The target was a CoA-binding protein from Deltaproteobacteria incertae sedis, possibly a single domain of it, and the binder was a 113-residue nanobody.

Target sequence: MAILTDDADIRRLLQAARVIAVVGVSTNPERTSHDIARRVLDAGRWRVHLVNPVYAGRELFGRPILASLAEVPEPVDIVDVFRRPDAVEPIVKDALAAGARAVWFQPGTENPEVIRRYADRLDLVTGACLGVMAGRAAGPGAP

Starting nanobody: DVQLVESGGGLVQPGGSLRLSCAASESGFSKYYMAWYRQGPGEQRELVAVINVKGGTKYADSVKGRFTISRDNAKNMVYLLMSNLRPEDTAVYYCNRVRGEPWGQGTQVTVSS

Modelled complex:
């Protein structure tokens, strides 16, 4: 379990991952969480689940928005977080309960206390944008 | 830190059925995704079925339509109903939280005529 900031470690995580959940996704196309979720989907490499209790029951990008990670019916590899720093700890707890491999803190969501508390429990990504890294990652099945 | 005891394995003929049980020692496991894994001779442990906190399920393609995972949170139990068993289903079966440790002893399932 580690704090992943190095490009090579982050690329290895992305290459191994199959399922990504985007927590805090917005239905407003002007919001970063909307754009990043779209980019991850457009990369075509991962099965994507969308989570936001505010928009639960609505559709976005041809799939439902779920109320919580507890509703995702399969193991998630990466939980991509779009929440204020003072609101991220419950998402990390939900990720642990779901057996996620990593939590990815999008820029502006990082909480140093939460990162310290959970770094020995699962991988935590900081200092990178999933949408940017998804555009650079190798295609499905590549080393 | 959940201790897990798998049971219900045995020798069965092809086409037969078995029901595996998993007893968890800690009362808190109901908040976790639970899964069944299997490890055949000389193989890596593979995910077979998962059940989320709300009862939603997902299966490996090799077992879809034949296996059913369920849970009883009041009893801290997880089950795997296996139907139409094939020789390729022969393995030691383990339950755990998704990506959890440690592993129990598992329960051997042998499908042979």
């Amino acid at each position: 379990m580690a704090i992943l900031t190095d490009d090579a470690d982050i690329r290895r995580l992305l290459q191994a991952a199959r399922v990504i959940a985007v927590v805090g996704v917005s239905t407003n196309p002007e919001r970063t969480s909307h754009d990043i979720a779209r980019r991850v989907l457009d990369a075509g490499r991962w099965r994507v689940h969308l989570v936001n209790p505010v928009y639960a029951g609505r559709e976005l990008f041809g799939r439902p928005i779920l109320a919580s990670l507890a509703e995702v019916p399969e193991p998630v590899d990466i939980v991509d977080v779009f929440r204020r720093p003072d609101a991220v700890e419950p998402i990390v707890k939900d990720a642990l309960a779901a057996g996620a491999r990593a939590v990815w803190f999008q820029p502006g969501t990082e909480n140093p206390e939460v990162i310290r508390r959970y770094a020995d429990r699962l991988d935590l990504v900081t200092g990178a944008c999933l949408g940017v890294m998804a555009g650079r990652a190798a295609g499905p099945g590549a080393p | 830190d959940v201790q897990l005891v798998e049971s219900g394995g045995g020798l069965v003929q092809p086409g037969g059925s078995l029901r595996l049980s998993c007893a968890a020692s800690e009362s808190g496991f109901s908040k976790y995704y639970m899964a069944w894994y299997r490890q055949g001779p000389g193989e890596q442990r593979e995910l077979v079925a998962v059940i989320n906190v709300k009862g939603g399920t997902k299966y490996a393609d090799s077992v879809k339509g034949r296996f059913t995972i369920s849970r009883d949170n009041a009893k801290n139990m997880v089950y795997l109903l296996m139907s139409n068993l094939r020789p390729e289903d022969t393995a030691v079966y383990y339950c755990n939280r998704v990506r959890g440790e440690p592993w129990g002893q598992g329960t051997q399932v042998t499908v042979s005529s």

The site comprised target helix residues A70, E71, A97 and A98, loop residues V72 to D77 and G99 to R101, and strand residue R47. Numbering is sequential along each chain and follows no antibody scheme. All structures and outcomes were computed, and no affinity was measured. Each step tested a nanobody mutation against the best design so far, termed the reference.

Carrying V53Y in CDR2, the nanobody was predicted to bind more weakly than the reference. The valine had only grazed target A70, and the tyrosine variant could not be placed reliably. A bulky ring may not fit at this edge of the interface.

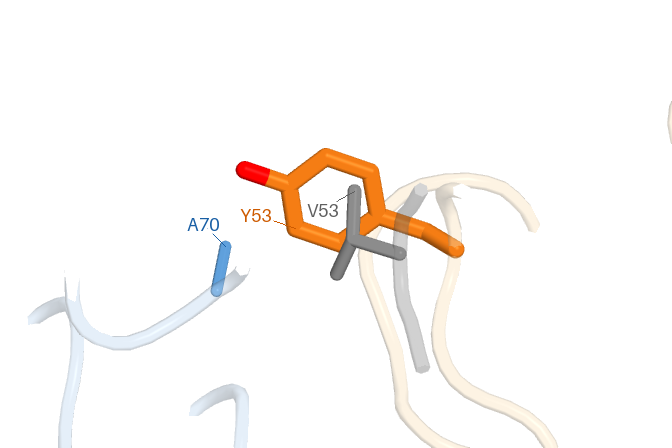
V53Y beside target A70, with the old side chain in gray, the new one in orange and the target in blue. Each close-up shows one of several predicted models, with close polar atoms joined by dashes; the description keeps to bonds found in a majority of the models.

With V98F in CDR3, predicted binding suffered. The valine had rested against target P75 and G99, whereas phenylalanine gave no dependable pose. The larger side chain probably crowded a spot close to the target backbone.

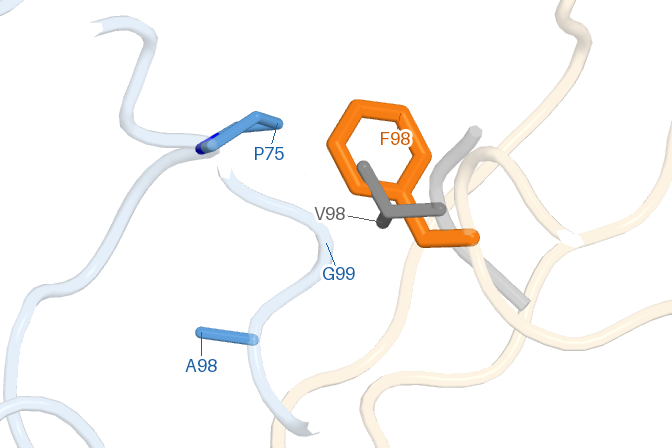
V98F with target P75, A98 and G99.

The R99E form, also altered in CDR3, was modelled to grip the target far less tightly. The arginine had formed a salt bridge with target D77 and hydrogen bonds to the backbone of target V76 and G99, despite the like charge of nearby target R101. The variant's pose was uncertain, but glutamate cannot donate those bonds and would likely repel the aspartate.

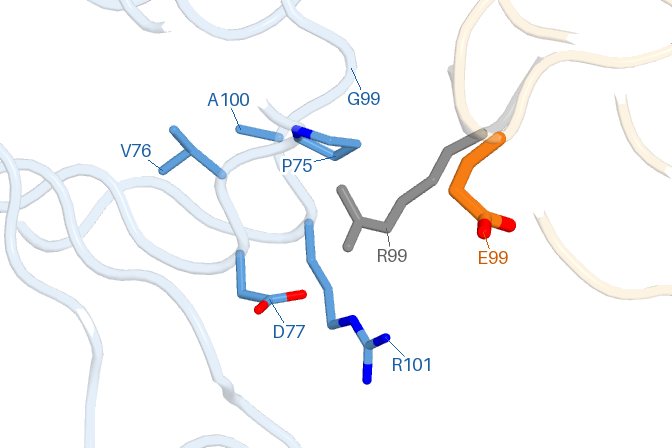
R99E laid onto the reference pose, with target P75 to D77 and G99 to R101.

The K31P variant, changed in CDR1, was predicted to bind about as well as the reference. Lysine and proline each only brushed target A97, suggesting that this side chain contributed little.

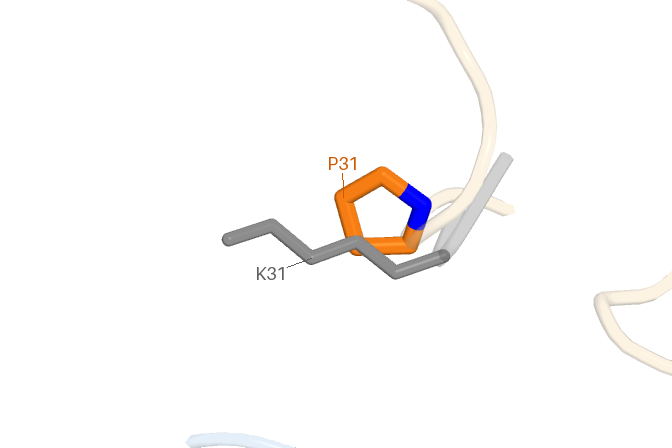
K31P, with no target residue close enough to be drawn.

K31D appeared to leave predicted affinity where it was. Contact with target A97 stayed marginal. Binder Y33 gained packing on target A97 and lost it on V72, while binder N52 lost a hydrogen bond to the backbone of target E71. Neither these shifts nor the charge reversal had an evident net effect, and the starting design remained the reference.

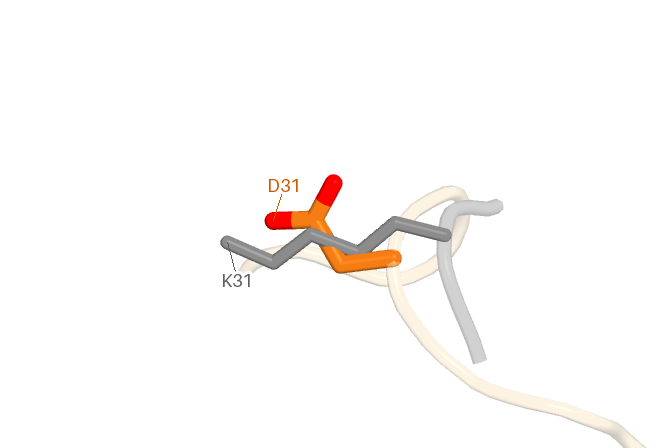
K31D, with no target residue near enough to be shown.

Carrying Y33M in CDR1, the nanobody was predicted to be a stronger binder. The tyrosine had hydrogen-bonded to the backbone of target L69 and V72 and packed against A70, V72 and A98. Methionine lay instead against target E74, P75 and A98, keeping the main-chain hydrogen bond to A97. A flexible, nonpolar side chain may have fitted this surface well enough to outweigh the lost bonds. Y33M entered the reference.

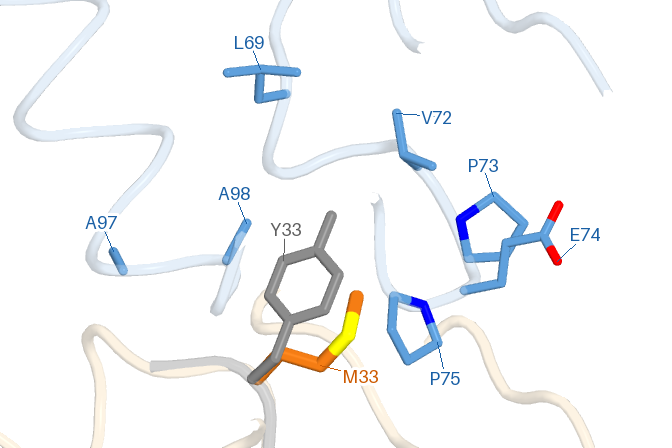
Y33M with target L69, V72 to P75, A97 and A98.

For Y32L in CDR1, computed binding was essentially unaffected. Leucine packed against target A97 as tyrosine had, so an aromatic ring seemed unnecessary for covering the alanine. The tyrosine was retained.

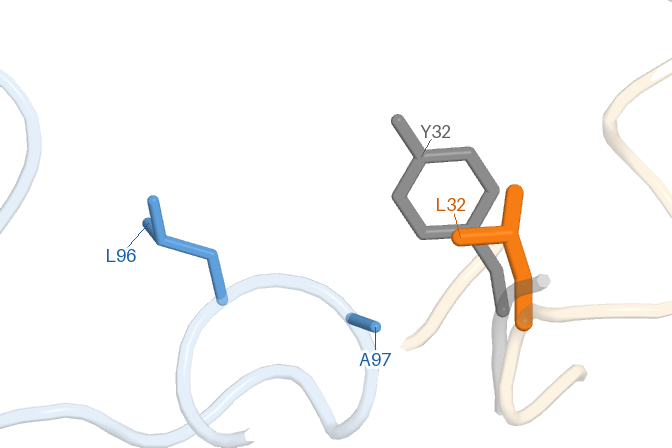
Y32L with target L96 and A97.

The N52S form, altered in CDR2, was expected to hold the target less tightly. Asparagine had hydrogen-bonded to the backbone of target A70 and V72, whereas serine only skimmed A70, V72 and P73. It was probably too short to make those bonds, and new packing of binder K54 on target E71 did not compensate.

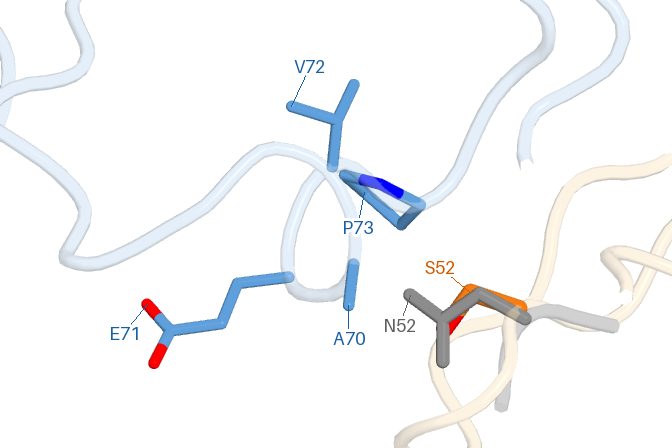
N52S with target A70 to P73.

The R99Y variant was predicted to bind far worse and had no trustworthy pose. In this reference, the arginine packed against target R101 while keeping its bonds to V76, D77 and G99. A neutral tyrosine could not supply the salt bridge and was unlikely to reproduce the hydrogen bonding.

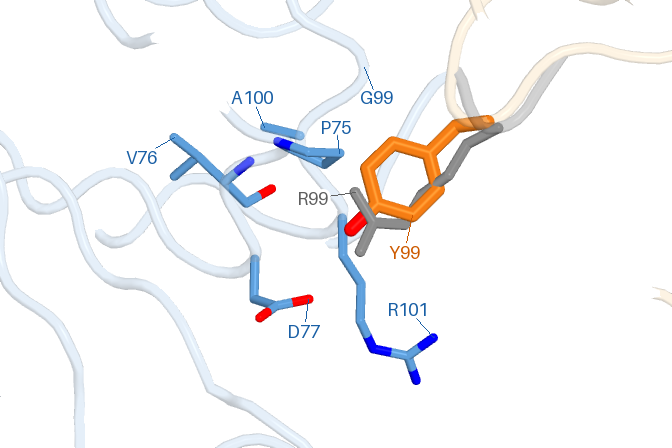
R99Y laid onto the reference pose, with target P75 to D77 and G99 to R101.

R99K left computed affinity far lower, again without a reliable pose. Lysine preserved the positive charge, so attraction to target D77 alone was apparently insufficient. Taken together, the substitutions here suggested a need for arginine's flat guanidinium group, which can engage the aspartate and backbone oxygens at once.

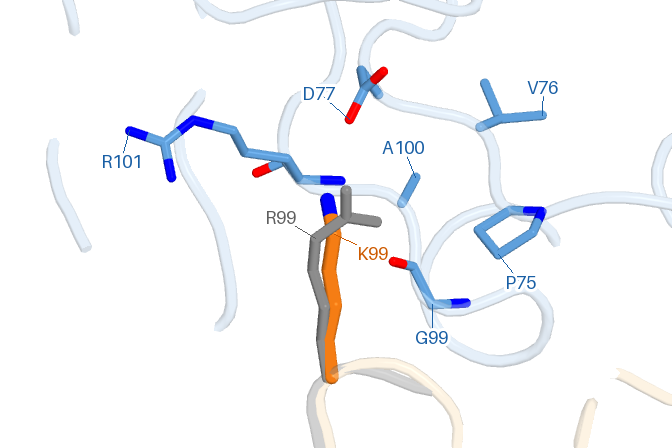
R99K laid onto the reference pose, with target P75 to D77 and G99 to R101.

Carrying N52Q, the nanobody was predicted to be a much weaker binder, and its placement was uncertain. Glutamine retained the amide, but its extra methylene probably moved that group out of register with the backbone of target A70 and V72. With the serine result, this pointed to a narrow tolerance for length.

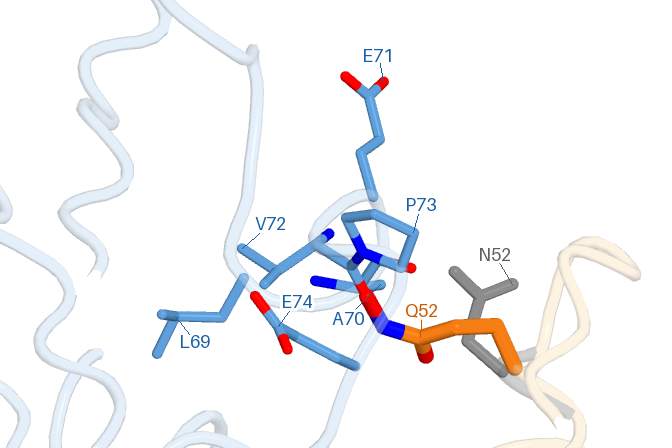
N52Q with target L69 to E74.

With M33N, modelled binding suffered severely. Methionine had covered target E74, P75 and A98, and the asparagine variant yielded no credible pose. A short, polar side chain presumably lacked the reach and nonpolar surface that both tyrosine and methionine had offered.

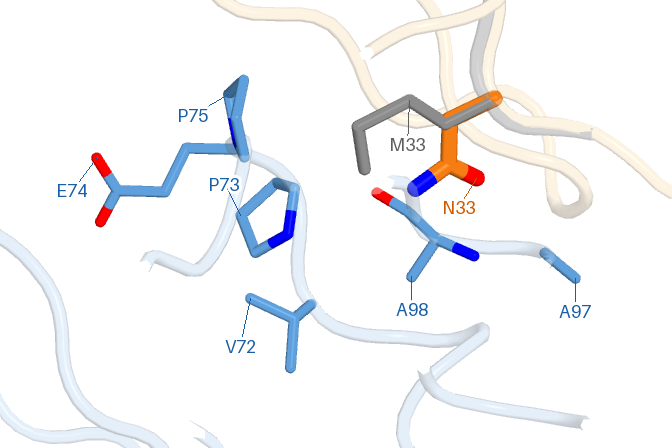
M33N laid onto the reference pose, with target V72 to P75, A97 and A98.

The K58R form, altered in CDR2, was predicted to grip the target about as tightly as the reference. Both side chains packed against target E74 and lay near the like-charged target R47. Arginine added a salt bridge to E74, and binder K54 gained packing on target E71. Repulsion from R47 may have offset these gains, and the lysine was retained.

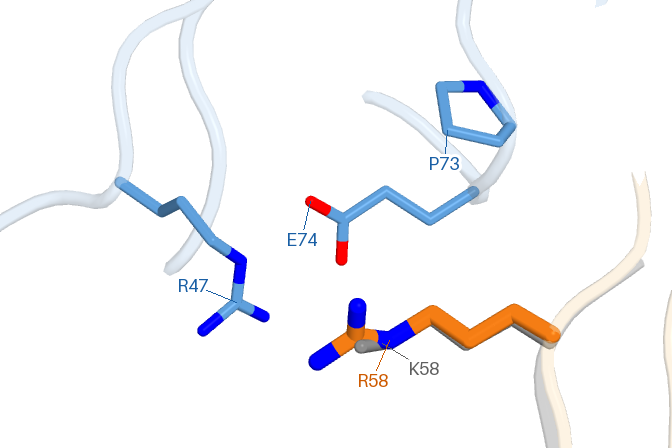
K58R with target R47, P73 and E74.

The V53A variant was predicted to bind better. Valine had packed against target A70 in this reference, whereas alanine scarcely reached it and neighbouring binder K54 gained contact with it. Given the earlier tyrosine result, less bulk here may have let CDR2 settle more comfortably on the target. V53A was carried forward.

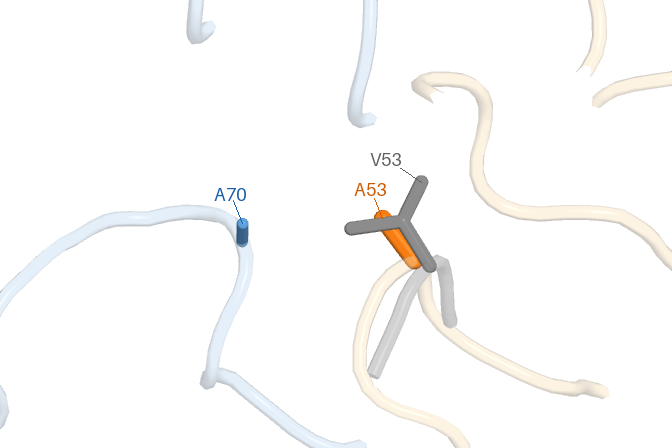
V53A with target A70.

Y32D left expected affinity lower. Tyrosine's packing on target A97 dwindled to a slight touch with aspartate. Since leucine had been tolerated, this position probably needed nonpolar bulk that a short, charged side chain could not provide.

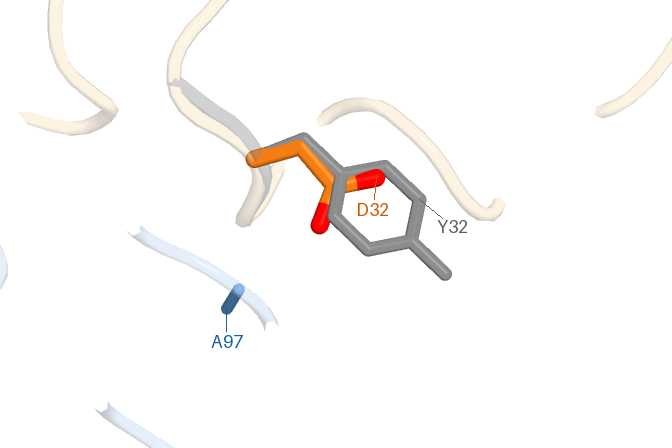
Y32D with target A97.

Carrying N52D, the nanobody was predicted to bind far more weakly and could not be positioned with confidence. The asparagine had hydrogen-bonded to the backbone of target A70, E71 and V72. Aspartate is similar in size but lacks the amide donor, and its charge would be unwelcome beside backbone oxygens. Both length and donor chemistry therefore seemed to matter.

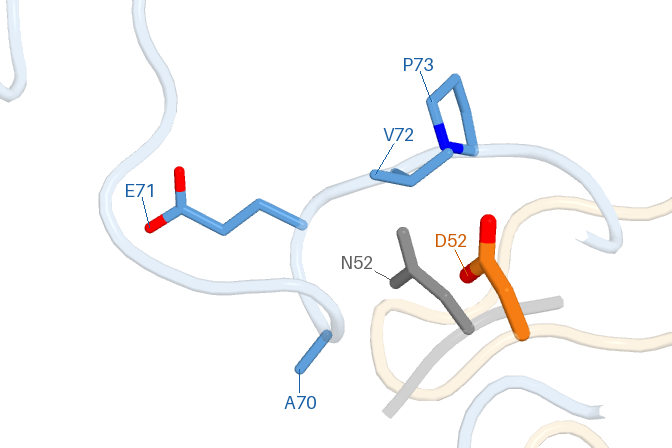
N52D with target A70 to P73.

With V50P in CDR2, predicted binding improved. Proline packed against target P75 as valine had, and binder K58 gained a main-chain hydrogen bond to target P73. The ring may have adjusted the local backbone in favor of that bond, although the contacts did not establish the cause. V50P was adopted.

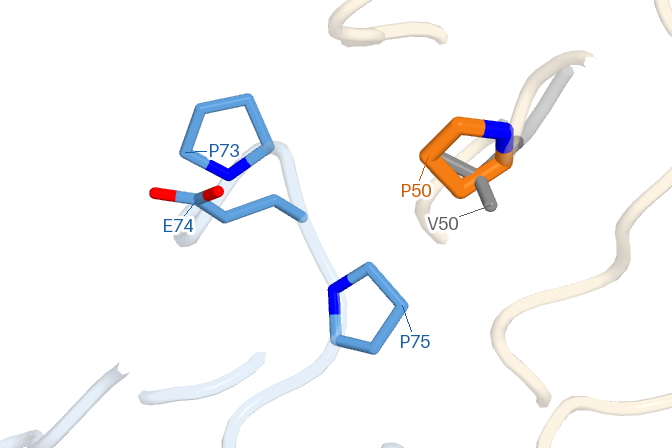
V50P with target P73, E74 and P75.

The best design overall combined Y33M, V53A and V50P. It had a confidently modelled interface and was predicted to bind far better than the starting nanobody.

Final nanobody: DVQLVESGGGLVQPGGSLRLSCAASESGFSKYMMAWYRQGPGEQRELVAPINAKGGTKYADSVKGRFTISRDNAKNMVYLLMSNLRPEDTAVYYCNRVRGEPWGQGTQVTVSS

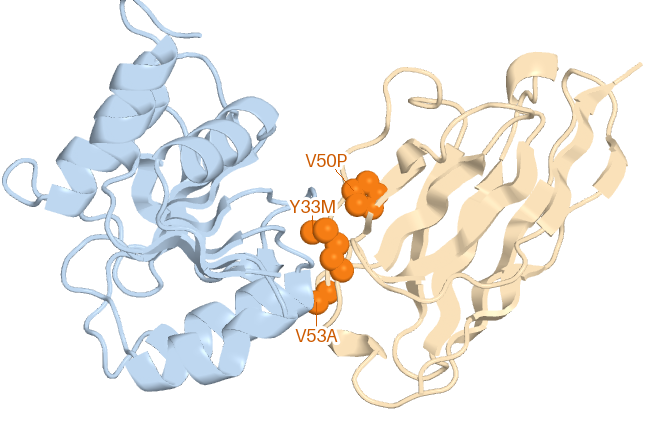
The final complex, with the target in pale blue, the nanobody in pale orange and the side chains that differ from the start as orange spheres.

Against this target, the predictions favored precise bonding to exposed backbone, combined with close nonpolar packing. Binder R99 engaged target D77 and the backbone of V76 and G99, while binder N52 engaged the backbone of target A70 to V72. Neither tolerated any replacement tested, however conservative. Around target P75, the preferred binder residues were a flexible methionine at 33, proline at 50 and a compact valine at 98, with framework L47 also in contact. Binder position 32 suited tyrosine or leucine against target A97, and position 53 did best with a small alanine. Position 58 accepted lysine or arginine beside target E74, and position 31 was indifferent to the changes tried. The predictions disfavored aromatic bulk at binder positions 53 and 98, short polar or charged side chains at 32 and 33, and any loss of the arginine at 99 or the asparagine at 52.